User: The target is a glycosyltransferase family 2 protein from Citrobacter freundii, possibly just one domain of it: MVNTSGYLLSIIIPTYNNAELITATLASIHQSITDDVEVIIVNDGSTDLTEERINAFYREKDCHNVKYISQKNQGVAITRNVGLTHATGKYIGFVDSDDIVCADYFTILLPKLRG

The starting binder is this nanobody: QVQLQESGGGLVQAGGSLRLSCAASGNTISGYLVGWYRQAPGKEREFVAGIVGGSTYYADSVKGRFTISRDNAKNTVYLQMNSLKPEDTAVYYCAAYDYAPMYHYWGQGTQVTVSS

Where does it sit?

Expert: It lies against a target helix carrying Asn81, Leu84 and Thr85, the loop from Ala87 to Lys90, and the strand with Tyr91, Ile92 and Phe94. Its framework also reaches the target's N-terminal loop. All structures and binding effects here are computed, not measured. Numbering is sequential along each chain, with no antibody scheme. Each design is compared with the reference, the best binder so far, beginning with the starting sequence.

User: Is the Gly50Asn design a stronger binder than the reference, or a weaker one?

Expert: A much weaker one, by prediction. The binder's Gly50, in CDR2, only grazes target Thr85, and with asparagine the complex has no reliable placement. Glycine has no side chain, so it may leave room for the helix that asparagine takes away.

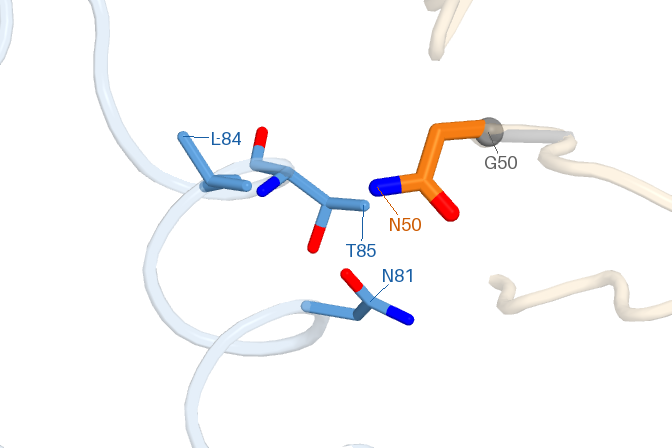
Gly50Asn is laid onto the earlier pose near target Asn81, Leu84 and Thr85, with the old residue gray, the new one orange and the target blue. The close-ups each come from a single predicted structure, whose polar contacts are dashed; the text goes by what most predictions agree on, which may be fewer bonds.

User: If the reference acquires Tyr97Met, which way does binding move?

Expert: Downward, most likely. The binder's Tyr97, in CDR3, rests against the hydrophobic target residues Leu84 and Ile92. Methionine is also hydrophobic, but its design has no dependable pose. Perhaps its slender, flexible chain fits this patch less well than the ring.

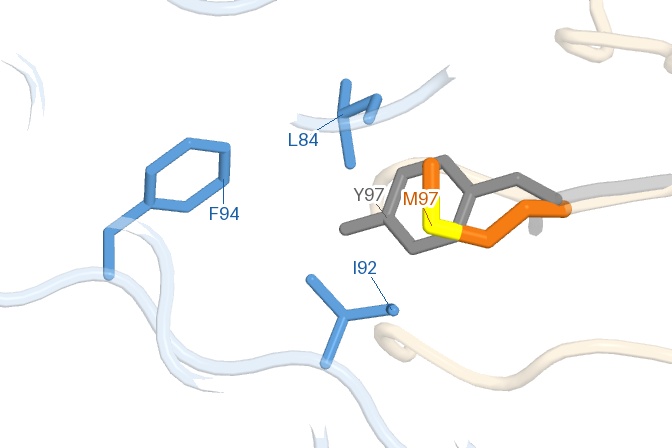
Tyr97Met is shown with target Leu84, Ile92 and Phe94.

User: Is His104Ala an improvement or a regression?

Expert: A large predicted regression. The binder's His104, also in CDR3, touches target Ala87 and Ile92, hydrogen-bonds to the backbone of Gly89, and pairs backbone to backbone with Lys90. With alanine, the docking is uncertain. A methyl group cannot make side-chain hydrogen bonds, so the loss probably reflects missing reach and polarity.

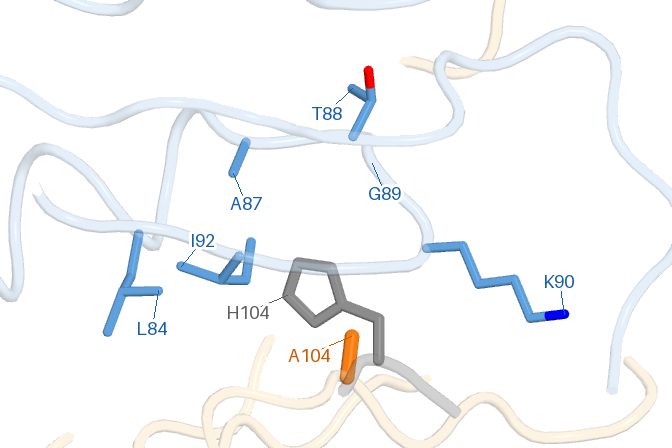
His104Ala is shown with target Leu84, Ala87 through Lys90, and Ile92.

User: I'm deciding whether to order Tyr97Gly. Does it bind better or worse?

Expert: Far worse, according to the prediction, and no clear pose emerges. The swap removes the whole side chain that meets target Leu84 and Ile92. That likely leaves a gap and may also loosen CDR3.

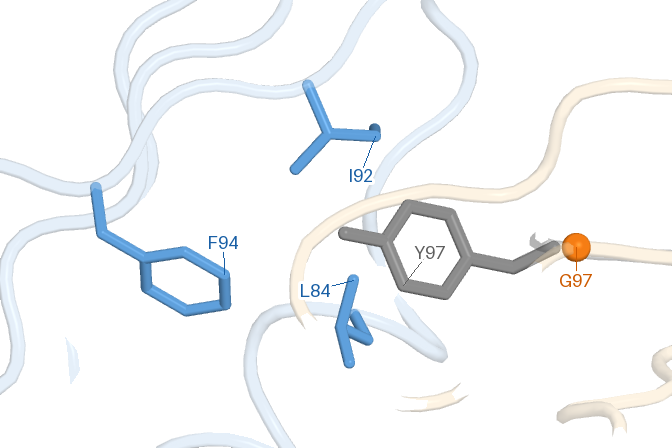
Tyr97Gly is laid onto the earlier pose beside target Leu84, Ile92 and Phe94.

User: Is binding lower or higher after Tyr97Phe and Tyr103Ile together?

Expert: Higher, as modelled. The binder's Phe97 keeps the contacts with target Leu84 and Ile92, while its Ile103, in CDR3, lies against target Lys90 and Tyr91 as tyrosine does. Shedding a hydroxyl could suit the hydrophobic patch at 97, but the partners are unchanged and this design cannot separate the swaps. Both carry forward into the new reference.

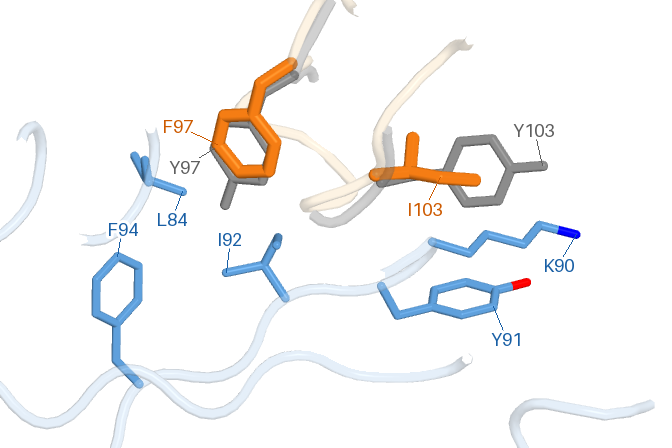
Tyr97Phe and Tyr103Ile are shown with target Leu84, Lys90, Tyr91, Ile92 and Phe94.

User: Does His104Thr make a stronger binder or a weaker one?

Expert: A far weaker one is predicted. Histidine reaches target Ala87, Ile92 and the Gly89 backbone, whereas the threonine design cannot be placed with confidence. Threonine can hydrogen-bond but is short, so taken with alanine it suggests that this position needs length.

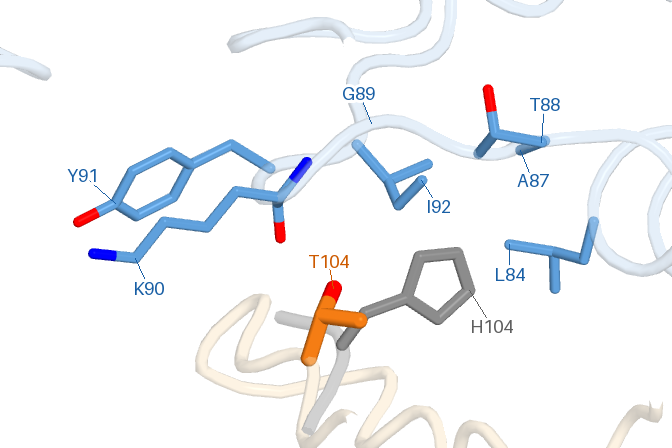
His104Thr is laid onto the earlier pose near target Leu84 and Ala87 through Ile92.

User: Suppose the reference takes Leu33Val. Where does binding go?

Expert: Sharply down, in the prediction. The binder's Leu33, in CDR1, sits against Asn81, Leu84 and Thr85 on the target helix, and valine yields no trustworthy pose. It is a carbon shorter and branches next to the backbone, so it may fall short of that surface.

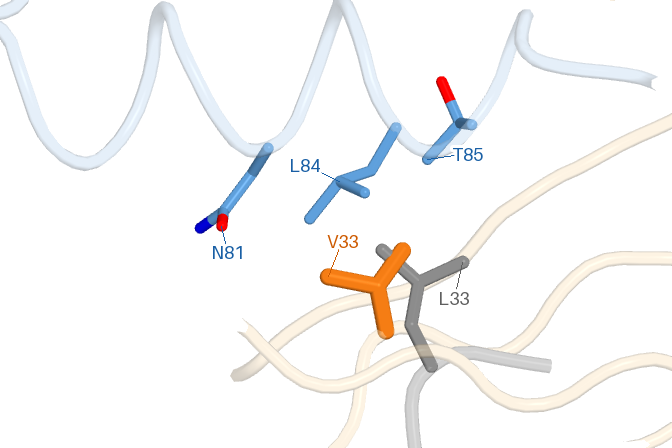
Leu33Val is shown with target Asn81, Leu84 and Thr85.

User: Would Phe97Lys count as an improvement or a regression?

Expert: A large regression in computed binding. The ring against target Leu84 and Ile92 gives way to a charged chain, and the binder's placement becomes unclear. Burying a charge among hydrophobic groups is costly, which is a plausible cause.

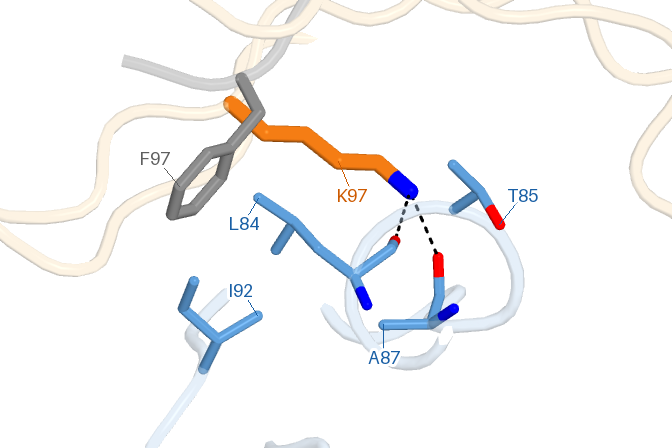
Phe97Lys is shown with target Leu84, Thr85, Ala87 and Ile92.

User: If I order His104Lys, should I expect better or worse binding?

Expert: Better; predicted binding improves. The binder's Lys104 keeps the contacts with target Ala87 and Ile92 and the backbone pairing with Lys90. It trades the Gly89 hydrogen bond for bonds to the backbone of target Leu84 and Ala87. Carbonyl oxygens at the end of a helix welcome a positive group, and lysine seems long enough to deliver one. This design becomes the reference.

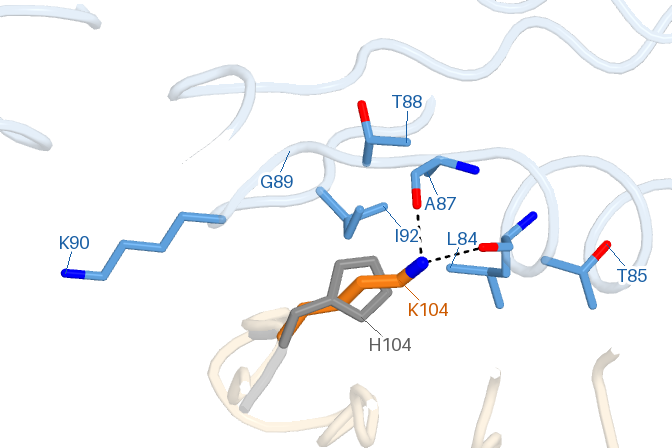
His104Lys is shown with target Leu84, Thr85, Ala87 through Lys90, and Ile92.

User: With both Gly50Pro and Phe97Ile, is binding lower or higher?

Expert: Much lower, the prediction says. The reference has Gly50 close to target Thr85 and Phe97 against target Leu84 and Ile92, but this design has no settled pose. Proline could distort the binder's backbone, or isoleucine could fit the patch poorly. Either or both may be responsible.

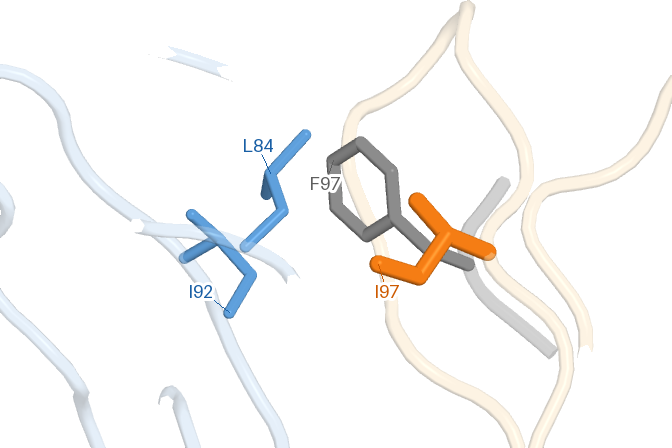
Phe97Ile is shown with target Leu84 and Ile92.

User: Which describes Leu33Lys, stronger or weaker?

Expert: Weaker, as computed. The binder's Lys33 hydrogen-bonds to target Asn81 and still touches Leu84, but gives up Thr85. Elsewhere, binder Tyr37 loses its packing with target Thr85, and binder Tyr99 loses its contact with target Leu84 and a hydrogen bond it has to Asn81 in the reference. The new bond apparently does not make up for leucine's hydrophobic fit.

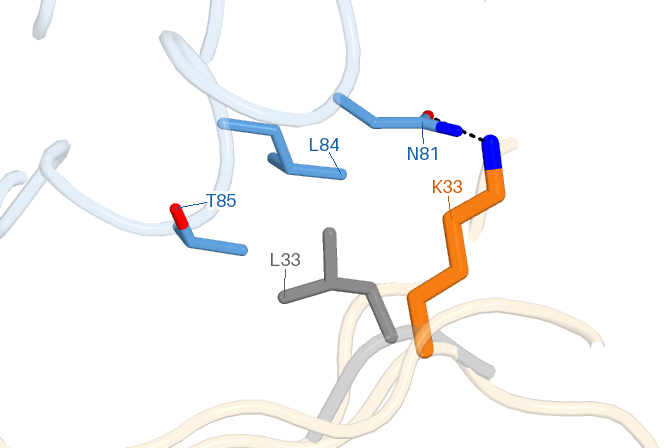
Leu33Lys is shown with target Asn81, Leu84 and Thr85.

User: If the reference gets Leu33Ile and Tyr57Trp, which direction does binding move?

Expert: Most likely a long way down. In the reference, Leu33 meets the target helix and Tyr57, in CDR2, touches target Val82 and Thr85. After the swaps, no convincing pose is found. Isoleucine branches early, like valine, and tryptophan may be too bulky, but their effects cannot be told apart.

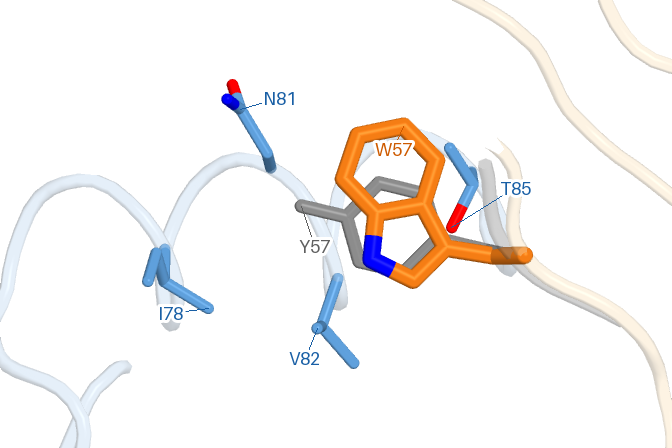
Tyr57Trp is shown with target Ile78, Asn81, Val82 and Thr85.

User: Is Phe97Leu a step forward or back?

Expert: A predicted step forward, and it becomes the reference. The binder's Leu97 keeps target Leu84 but loses Ile92. The Tyr37 and Tyr99 contacts that vanish with Leu33Lys vanish here too, so they seem dispensable. The contacts do not explain the gain. Leucine's compact, branched shape may simply fit better than a ring or methionine's flexible chain.

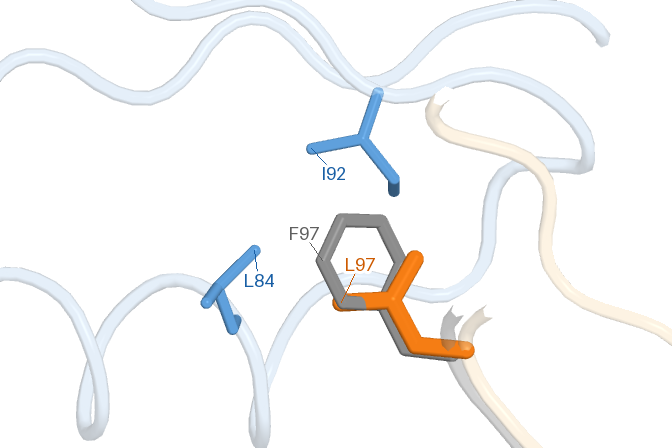
Phe97Leu is shown with target Leu84 and Ile92.

User: I'm considering an order for Ile103Asp. Better or worse?

Expert: Far worse; modelled binding drops and the pose is uncertain. The binder's Ile103 leans on target Lys90 and Tyr91. An acid near a lysine might look attractive, but the position probably depends on nonpolar contact with the lysine's carbon chain and the tyrosine ring, which aspartate supplies poorly.

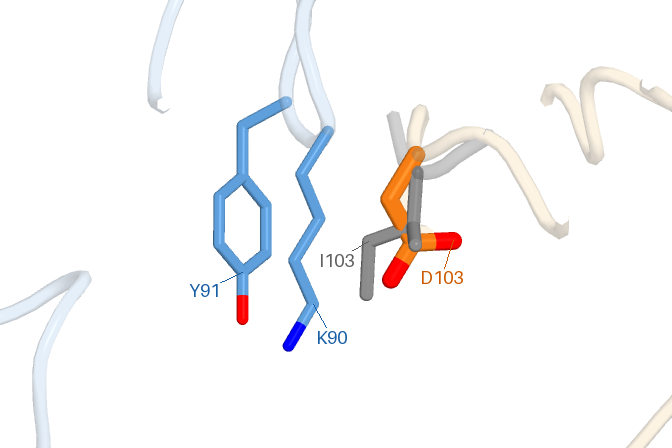
Ile103Asp is shown with target Lys90 and Tyr91.

User: Does Tyr57Val leave binding lower or higher?

Expert: Lower, by prediction. In this reference, Tyr57 hydrogen-bonds to target Asn81 and covers Asn81, Val82 and Thr85. Valine only brushes Thr85, probably because it is too short. Binder Lys104 gains packing with target Ala87, which apparently does not compensate.

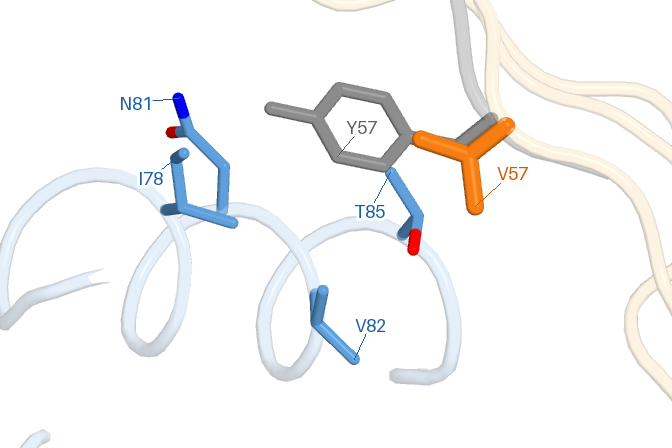
Tyr57Val is shown with target Ile78, Asn81, Val82 and Thr85.

User: Is Ile103Tyr stronger or weaker than the reference?

Expert: Neither; it is predicted to bind about equally, so Ile103 stays. Both side chains contact target Lys90 and Tyr91. This hints that the earlier paired gain owes more to Tyr97Phe, although binder positions 97 and 104 have changed since then.

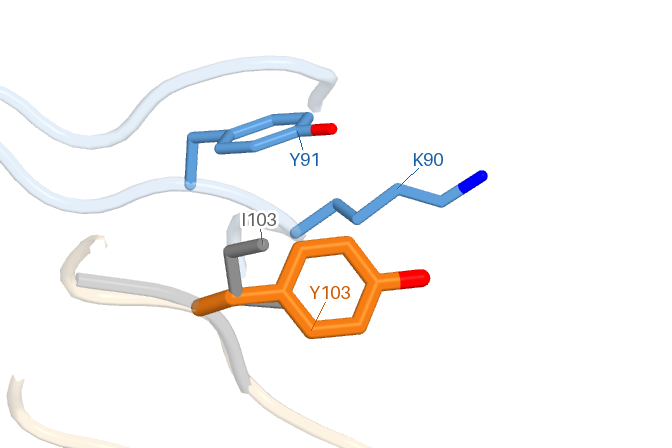
Ile103Tyr is shown with target Lys90 and Tyr91.

User: Which design is best overall?

Expert: The one carrying Tyr97Leu, Tyr103Ile and His104Lys relative to the start: QVQLQESGGGLVQAGGSLRLSCAASGNTISGYLVGWYRQAPGKEREFVAGIVGGSTYYADSVKGRFTISRDNAKNTVYLQMNSLKPEDTAVYYCAALDYAPMIKYWGQGTQVTVSS

It is predicted to bind far better than the starting nanobody, with moderate confidence in the modelled interface.

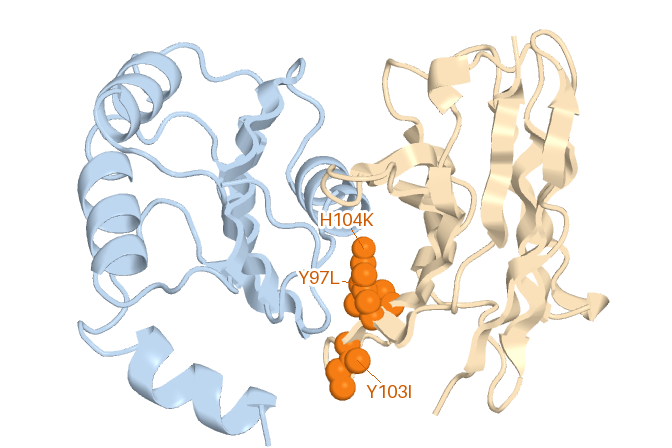
The final complex is shown with the target pale blue, the binder pale orange and the side chains that differ from the start as orange spheres.

User: What does this target want from a binder?

Expert: The predictions favor a well-fitted hydrophobic surface against its helix and a long hydrogen-bond donor at the helix's end. At binder position 97, facing target Leu84, leucine does best and phenylalanine and tyrosine are workable, while methionine, glycine and lysine lose ground. At 104, they favor lysine reaching the target backbone, ahead of histidine and far ahead of short alanine or threonine. At 103, isoleucine or tyrosine suits target Lys90 and Tyr91, and aspartate is best avoided.

Along the helix, they favor keeping binder Leu33 over valine or lysine, Tyr57 over valine, and Gly50 over asparagine. Proline at 50, tryptophan at 57 and isoleucine at 33 or 97 appear only in pairs that fare badly, so their individual effects remain open.

Other modelled contacts are untested by swaps. Binder Met102 pairs its backbone with target Ile92 and touches Phe94, and binder Tyr37, Phe47 and Trp106 meet target Thr85, His86 and Thr88. Binder Gln39 and Glu44 hold the target's N-terminal loop, with Glu44 also forming a salt bridge to target Lys67. Around that frame, the predictions favor side chains with the right reach and shape, and a charge where it has a partner to satisfy it.